Fitting a minibinder to an acetyltransferase domain

The starting design was an 87-residue minibinder that laid its second strand alongside a strand of its target, an N-acetyltransferase domain-containing protein from Micromonosporaceae. All structures and binding changes here were calculated from modelled interfaces, and none was measured.

Target: MGRADNAHRQRWRRPSSARQGDIVTAVVSHVRWPCPDEPGVPARYFWAMAVDTAHQHRGHGRRLLTAVAALARASGELVMWADARESAVGFYVACGARVSGEPYVDDGSGLIVRHVVFTIS

Starting binder: MKFKPEILRVRRIDKNGEEIIIFLIVPVPEDVEIDIEEYLTGITLKEIITKALIVFRLKGKVKKIEVKNGIYDVYLDDGTIIRIEKE

Here is the predicted structure of the unmutated complex.
Amino acid sequence: MGRADNAHRQRWRRPSSARQGDIVTAVVSHVRWPCPDEPGVPARYFWAMAVDTAHQHRGHGRRLLTAVAALARASGELVMWADARESAVGFYVACGARVSGEPYVDDGSGLIVRHVVFTIS
Amino acid sequence: MKFKPEILRVRRIDKNGEEIIIFLIVPVPEDVEIDIEEYLTGITLKEIITKALIVFRLKGKVKKIEVKNGIYDVYLDDGTIIRIEKE
């Protein structure tokens, strides 16, 4: 019952400047998947959120979150959530997330993360 | 020149019908009357498909691309479909 049947644990390559000439400036992956902290609640998991460094602080991250929330609402999902690195928690909270649960080490990245949860309204 | 961020919905549809979605932001010139379909041709489409293959960790080769009403279905030789559309 943990996080996705390892689907979200696939090591996605980050969209970064490593690909010269890349026109994609921001990305997020998402899928219908229950939040461990809210069992039985229809939920959307998102991960691998990245904004190209040249476009950071221009609202692209917030725009992606708004789009995920809209799709979640249309899909009947009541929350959306992610495993957030500590360095990103402030951003998600500023966008309306609450922090849920305790920090833990993410198996895939080895980073300390914690759940951030948005209520879909 | 000003750019408008456009969001593309890109779905990975495997042979069992299971879907993972990514949202991509691509900058589109704001002051030019260009629709997203014109923007998604040629090199731009190739770049978006390449990004999707990397993000989805897909190793299949593109077999066919179909377009209908602004929706691009990219068929891979392993049975996966990548569907690209404007959000």

The binder's I21, F23 and I25 made backbone hydrogen bonds along the target's T25 to H30, while F23 and I25 also reached a target helix spanning H60 to L71. Nearby, the binder's V26, T44, E47 and I48 gathered around I23 in a target loop. Each trial made swaps in the binder and was compared with the template, the best design so far.

Trial 1, F23→S with F56→K, was predicted to be deleterious. F23 had nestled among the target's V28, H30, A67, V68 and L71. Serine kept the backbone bond and hydrogen-bonded to H30, but gave up that packing, and the binder shifted. Helix position 56 had no lasting contact either way.

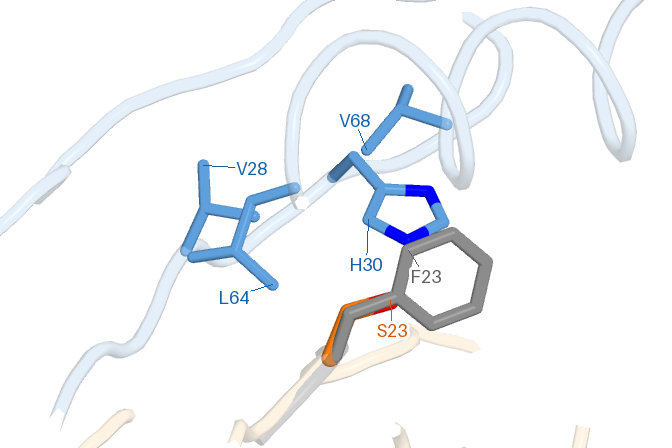
F23→S near the target's V28, H30, L64 and V68, with the old side chain gray, the new one orange and target residues blue. These views use one predicted model apiece and draw its polar contacts as dashes; the text follows the consensus of the predictions, so the two can differ.

Trial 2 combined F23→L with V55→T and was expected to be a far weaker binder. V55, on the binder's helix, had only grazed the target's S29. The variant could not be placed reliably, leaving its contacts unknown.

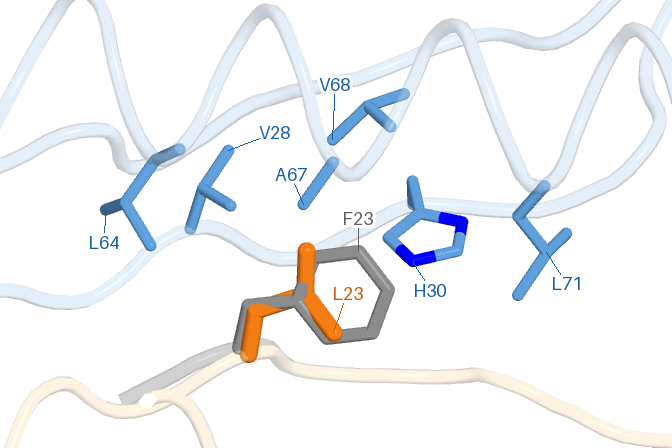
F23→L with the target's V28, H30, L64, A67, V68 and L71.

In trial 3, K51→L and R57→E were predicted to be deleterious. The helix residue K51 had packed on the target's V24, close to R19, and the loop residue R57 had lain against the target's R11. Their replacements touched the target's W12 and Q10, respectively. Removing two like-charge pairings evidently was not enough, perhaps because F23 also lost contact with the target's V28.

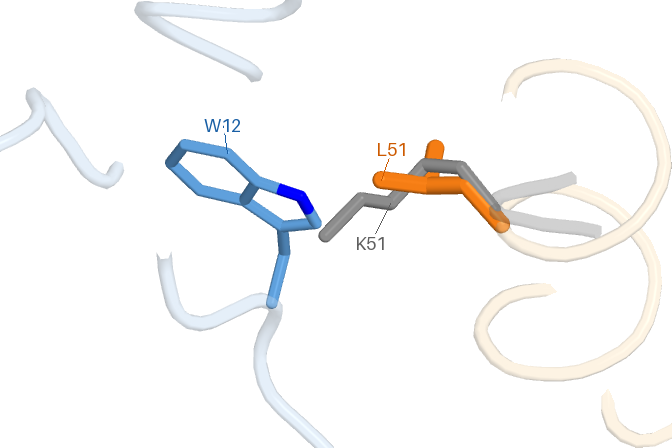
K51→L beside the target's W12.

Trial 4 made F23→L alone, which was predicted to be strongly deleterious. No dependable binding position emerged. Leucine is hydrophobic too, but its branched shape may be a poor substitute for the flat ring.

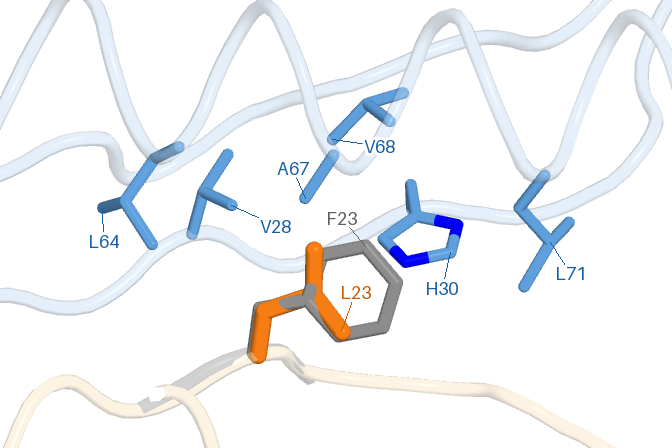
F23→L overlaid on the earlier pose, near the target's V28, H30 and L64 to L71.

With R12→S and Y39→W, trial 5 was expected to be a weaker binder. Strand position 12 made no steady contact before or after. In a binder loop, tryptophan packed on the target's I23, which tyrosine had only brushed, while the binder's E47 lost that contact. The larger ring may simply have displaced a neighbor.

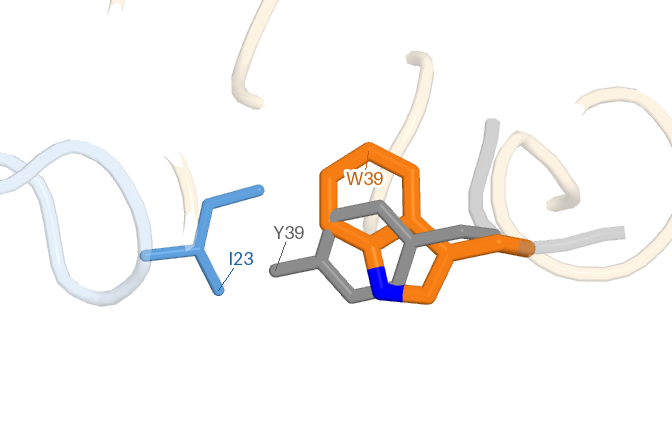
Y39→W beside the target's I23.

Trial 6 paired P5→S with V26→D, a combination predicted to be strongly deleterious. P5 had rested on the target's R63, and V26 on its I23 and V24. The new arrangement was uncertain, but a charge against those hydrophobic side chains would plausibly be costly.

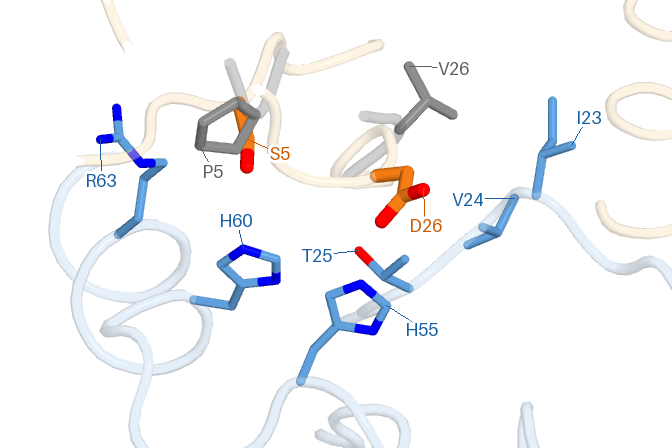
V26→D and P5→S overlaid on the earlier pose, with the target's I23, V24, T25, H55, H60 and R63.

The lone swap in trial 7, I48→K, gave what was expected to be a much weaker binder. I48 had packed from the binder's helix onto the target's I23. The variant found no convincing placement, suggesting that lysine suited this greasy contact poorly.

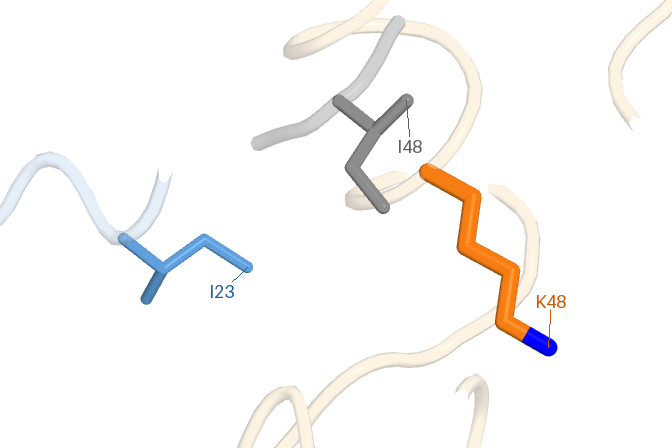
I48→K overlaid on the earlier pose, beside the target's I23.

Trial 8, F23→M with T44→I, was predicted to be neutral. Methionine retained the backbone bond and the packing on the target's H30, A67, V68 and L71, though not on V28. Isoleucine touched the target's I23 as threonine had. A long, flexible side chain may follow the ring's space fairly well, although the swaps could have offset each other.

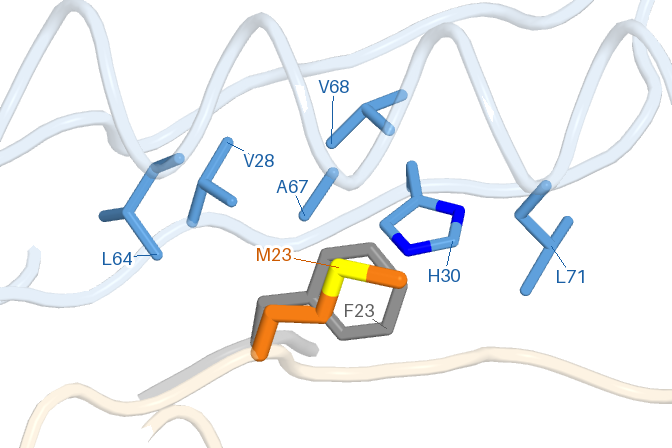
F23→M among the target's V28, H30, L64, A67, V68 and L71.

Trial 9 introduced R9→N, which was predicted to be beneficial and became the template. Both residues, on the binder's first strand, merely skimmed the target's L71, so local contacts did not explain the gain. Elsewhere, P5 gained a backbone hydrogen bond to the target's R63, and I20 and I21 reached its W12 and L71. The binder's P27 and T44 lost contacts with the target's T25 and I23.

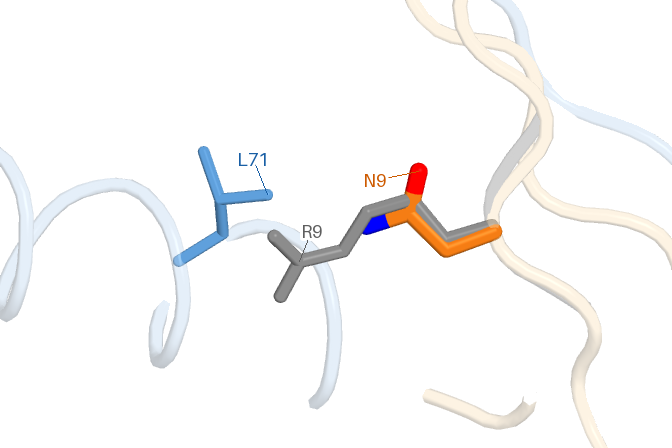
R9→N near the target's L71.

In trial 10, F23→L with I48→V was expected to yield a far weaker binder. Leucine touched much of the same patch but missed the target's H30, and the shorter valine no longer packed on the target's I23. The binder moved, losing a salt bridge from its K51 to the target's D22.

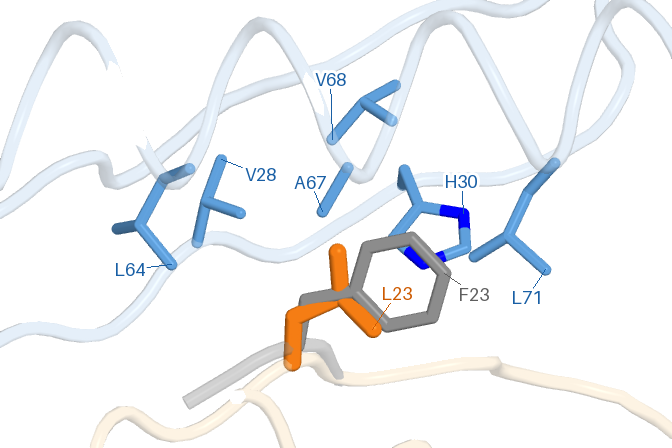
F23→L in overlaid poses, with the target's V28, H30, L64, A67, V68 and L71.

Trial 11 made F23→L by itself on the new template and was predicted to be strongly deleterious. The binder shifted, and leucine only grazed the target's A26 and L64. The backbone bond to the target's V28 disappeared, suggesting that the ring helped keep the strands aligned.

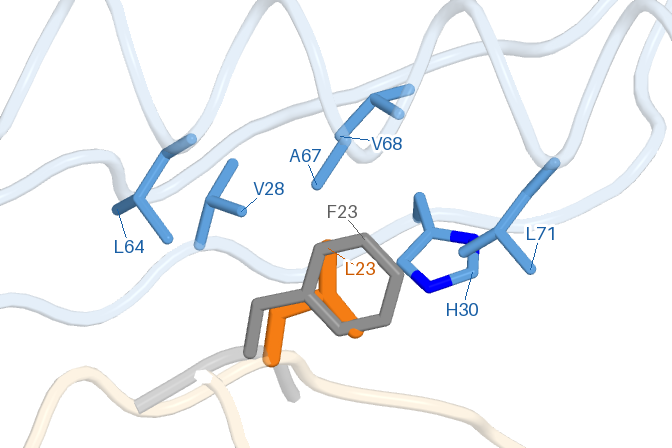
F23→L near the target's V28, H30 and helix residues L64 to L71.

Trial 12, carrying I22→L and E47→Q, was expected to be a stronger binder, and both swaps went into the template. I22 had by then only brushed the target's V28 and S29, whereas leucine packed on V27. Glutamine kept the contact with the target's I23 and added R19, and the binder's T44 regained I23. Better strand packing or less negative charge near the target's D22 could have helped, but neither swap was tested alone.

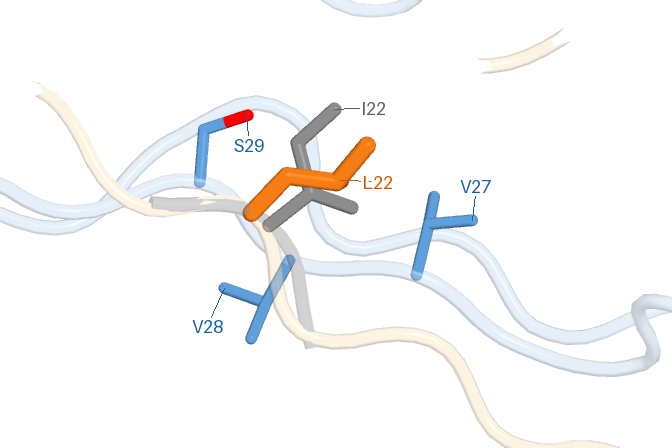
I22→L beside the target's V27, V28 and S29.

For trial 13, I21→G and F23→L were together predicted to be deleterious. Glycine kept the backbone bond to the target's H30 but lost the packing on H30 and L71. Leucine held the ring's contacts in a shifted pose. Why the penalty was milder than for leucine alone on earlier templates was unclear.

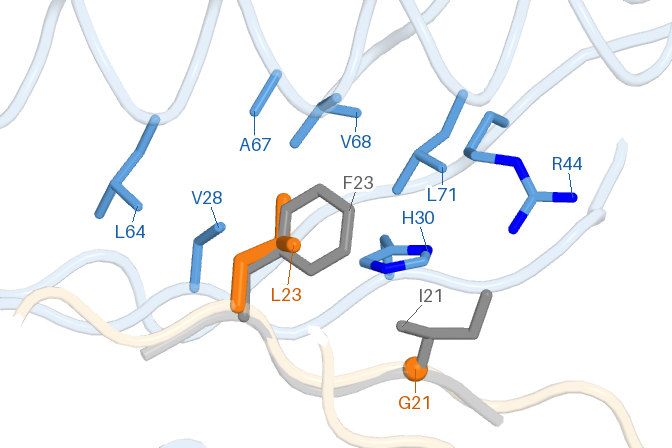
F23→L and I21→G with the target's V28, H30, R44, L64, A67, V68 and L71.

Trial 14 applied F23→L and V55→T to the updated template and was expected to be a much weaker binder. Leucine missed the target's V68, while threonine only skimmed its W12 and S29. The binder's I21 and I25 also lost their packing on the target's L71 and R63, hinting at a looser fit along that helix.

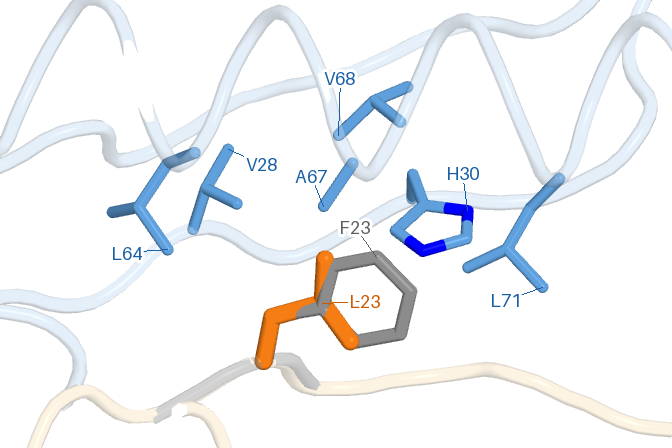
F23→L facing the target's V28, H30, L64, A67, V68 and L71.

F23→D and Q47→E, in trial 15, were predicted to be strongly deleterious. No trustworthy pose was found. Aspartate would bring a charge into the ring's largely hydrophobic site, and glutamate undid a retained swap beside the target's R19 and I23.

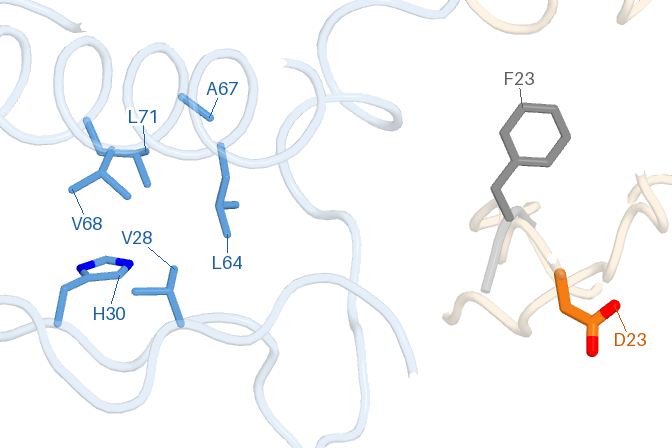
F23→D with the target's V28, H30, L64, A67, V68 and L71.

Trial 16 made L22→W and I48→W, and was expected to be a far weaker binder. The original residues had packed on the target's V27 and I23. The new contacts could not be established, though two bulky rings may have crowded the interface.

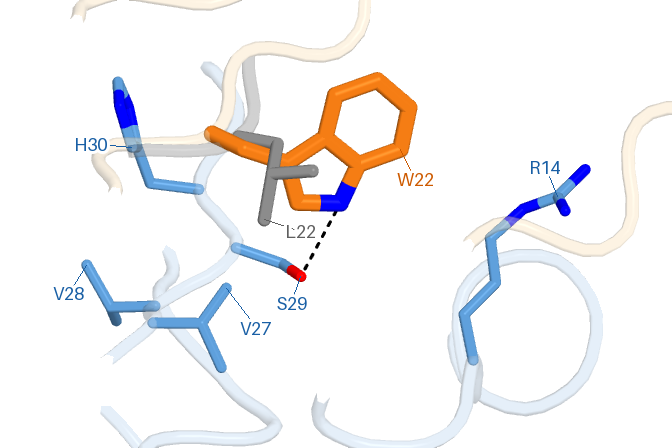
L22→W near the target's R14 and V27 to H30.

In trial 17, I25→H with K46→D was predicted to be strongly deleterious. Histidine kept isoleucine's backbone bonds and its packing on the target's A26, H60, R63 and L64, adding hydrogen bonds to T25 and R63. Helix position 46 stayed out of steady contact, and P5 lost its bond to the target's R63. The contacts hardly explained so large a drop, though partly burying a polar ring may have contributed.

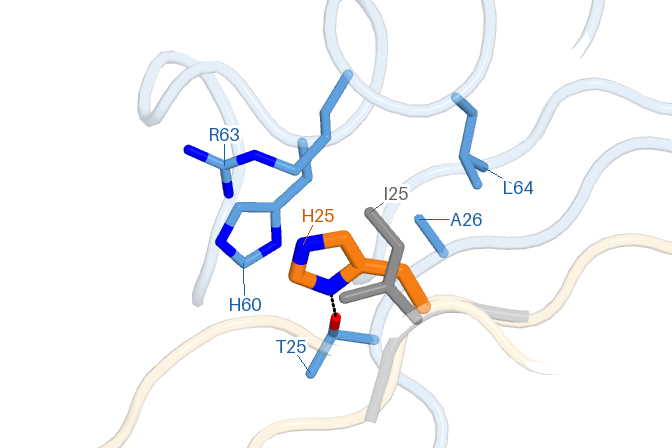
I25→H in overlaid poses, with the target's T25, A26, H60, R63 and L64.

The best design came from trial 12. It carried R9→N, I22→L and E47→Q, had a confidently modelled interface, and was expected to be a far stronger binder than the start.

Final binder: MKFKPEILNVRRIDKNGEEIILFLIVPVPEDVEIDIEEYLTGITLKQIITKALIVFRLKGKVKKIEVKNGIYDVYLDDGTIIRIEKE

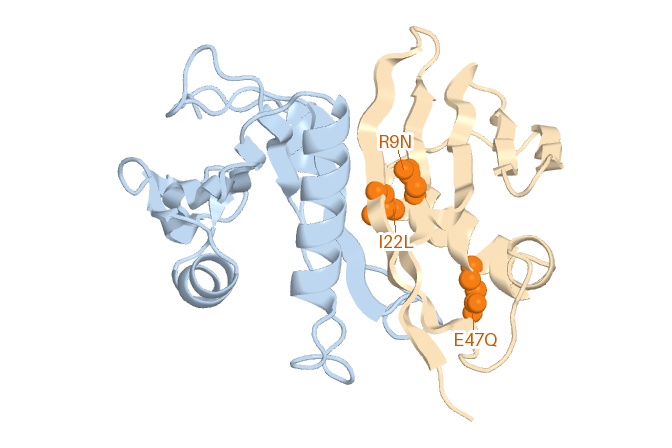
The final complex, with the target pale blue, the binder pale orange and the changed side chains as orange spheres.

For this target, the predictions favor a binder strand paired with the target's T25 to H30 through positions 21, 23 and 25. Binder position 23 is best served by phenylalanine, with methionine a possible alternative, and the flanking 21 and 25 by isoleucine. Around the target's I23, V24 and V27, they favor moderate hydrophobic side chains, namely the binder's L22, L24, V26 and I48. They also favor asparagine at binder position 9 and, at least alongside L22, glutamine at 47.

The clearest things to avoid in the binder are leucine at 23 and lysine at 48. Paired swaps also caution against serine or aspartate at 23, glycine at 21, histidine at 25, aspartate at 26, valine at 48, and tryptophan at 22 or 48.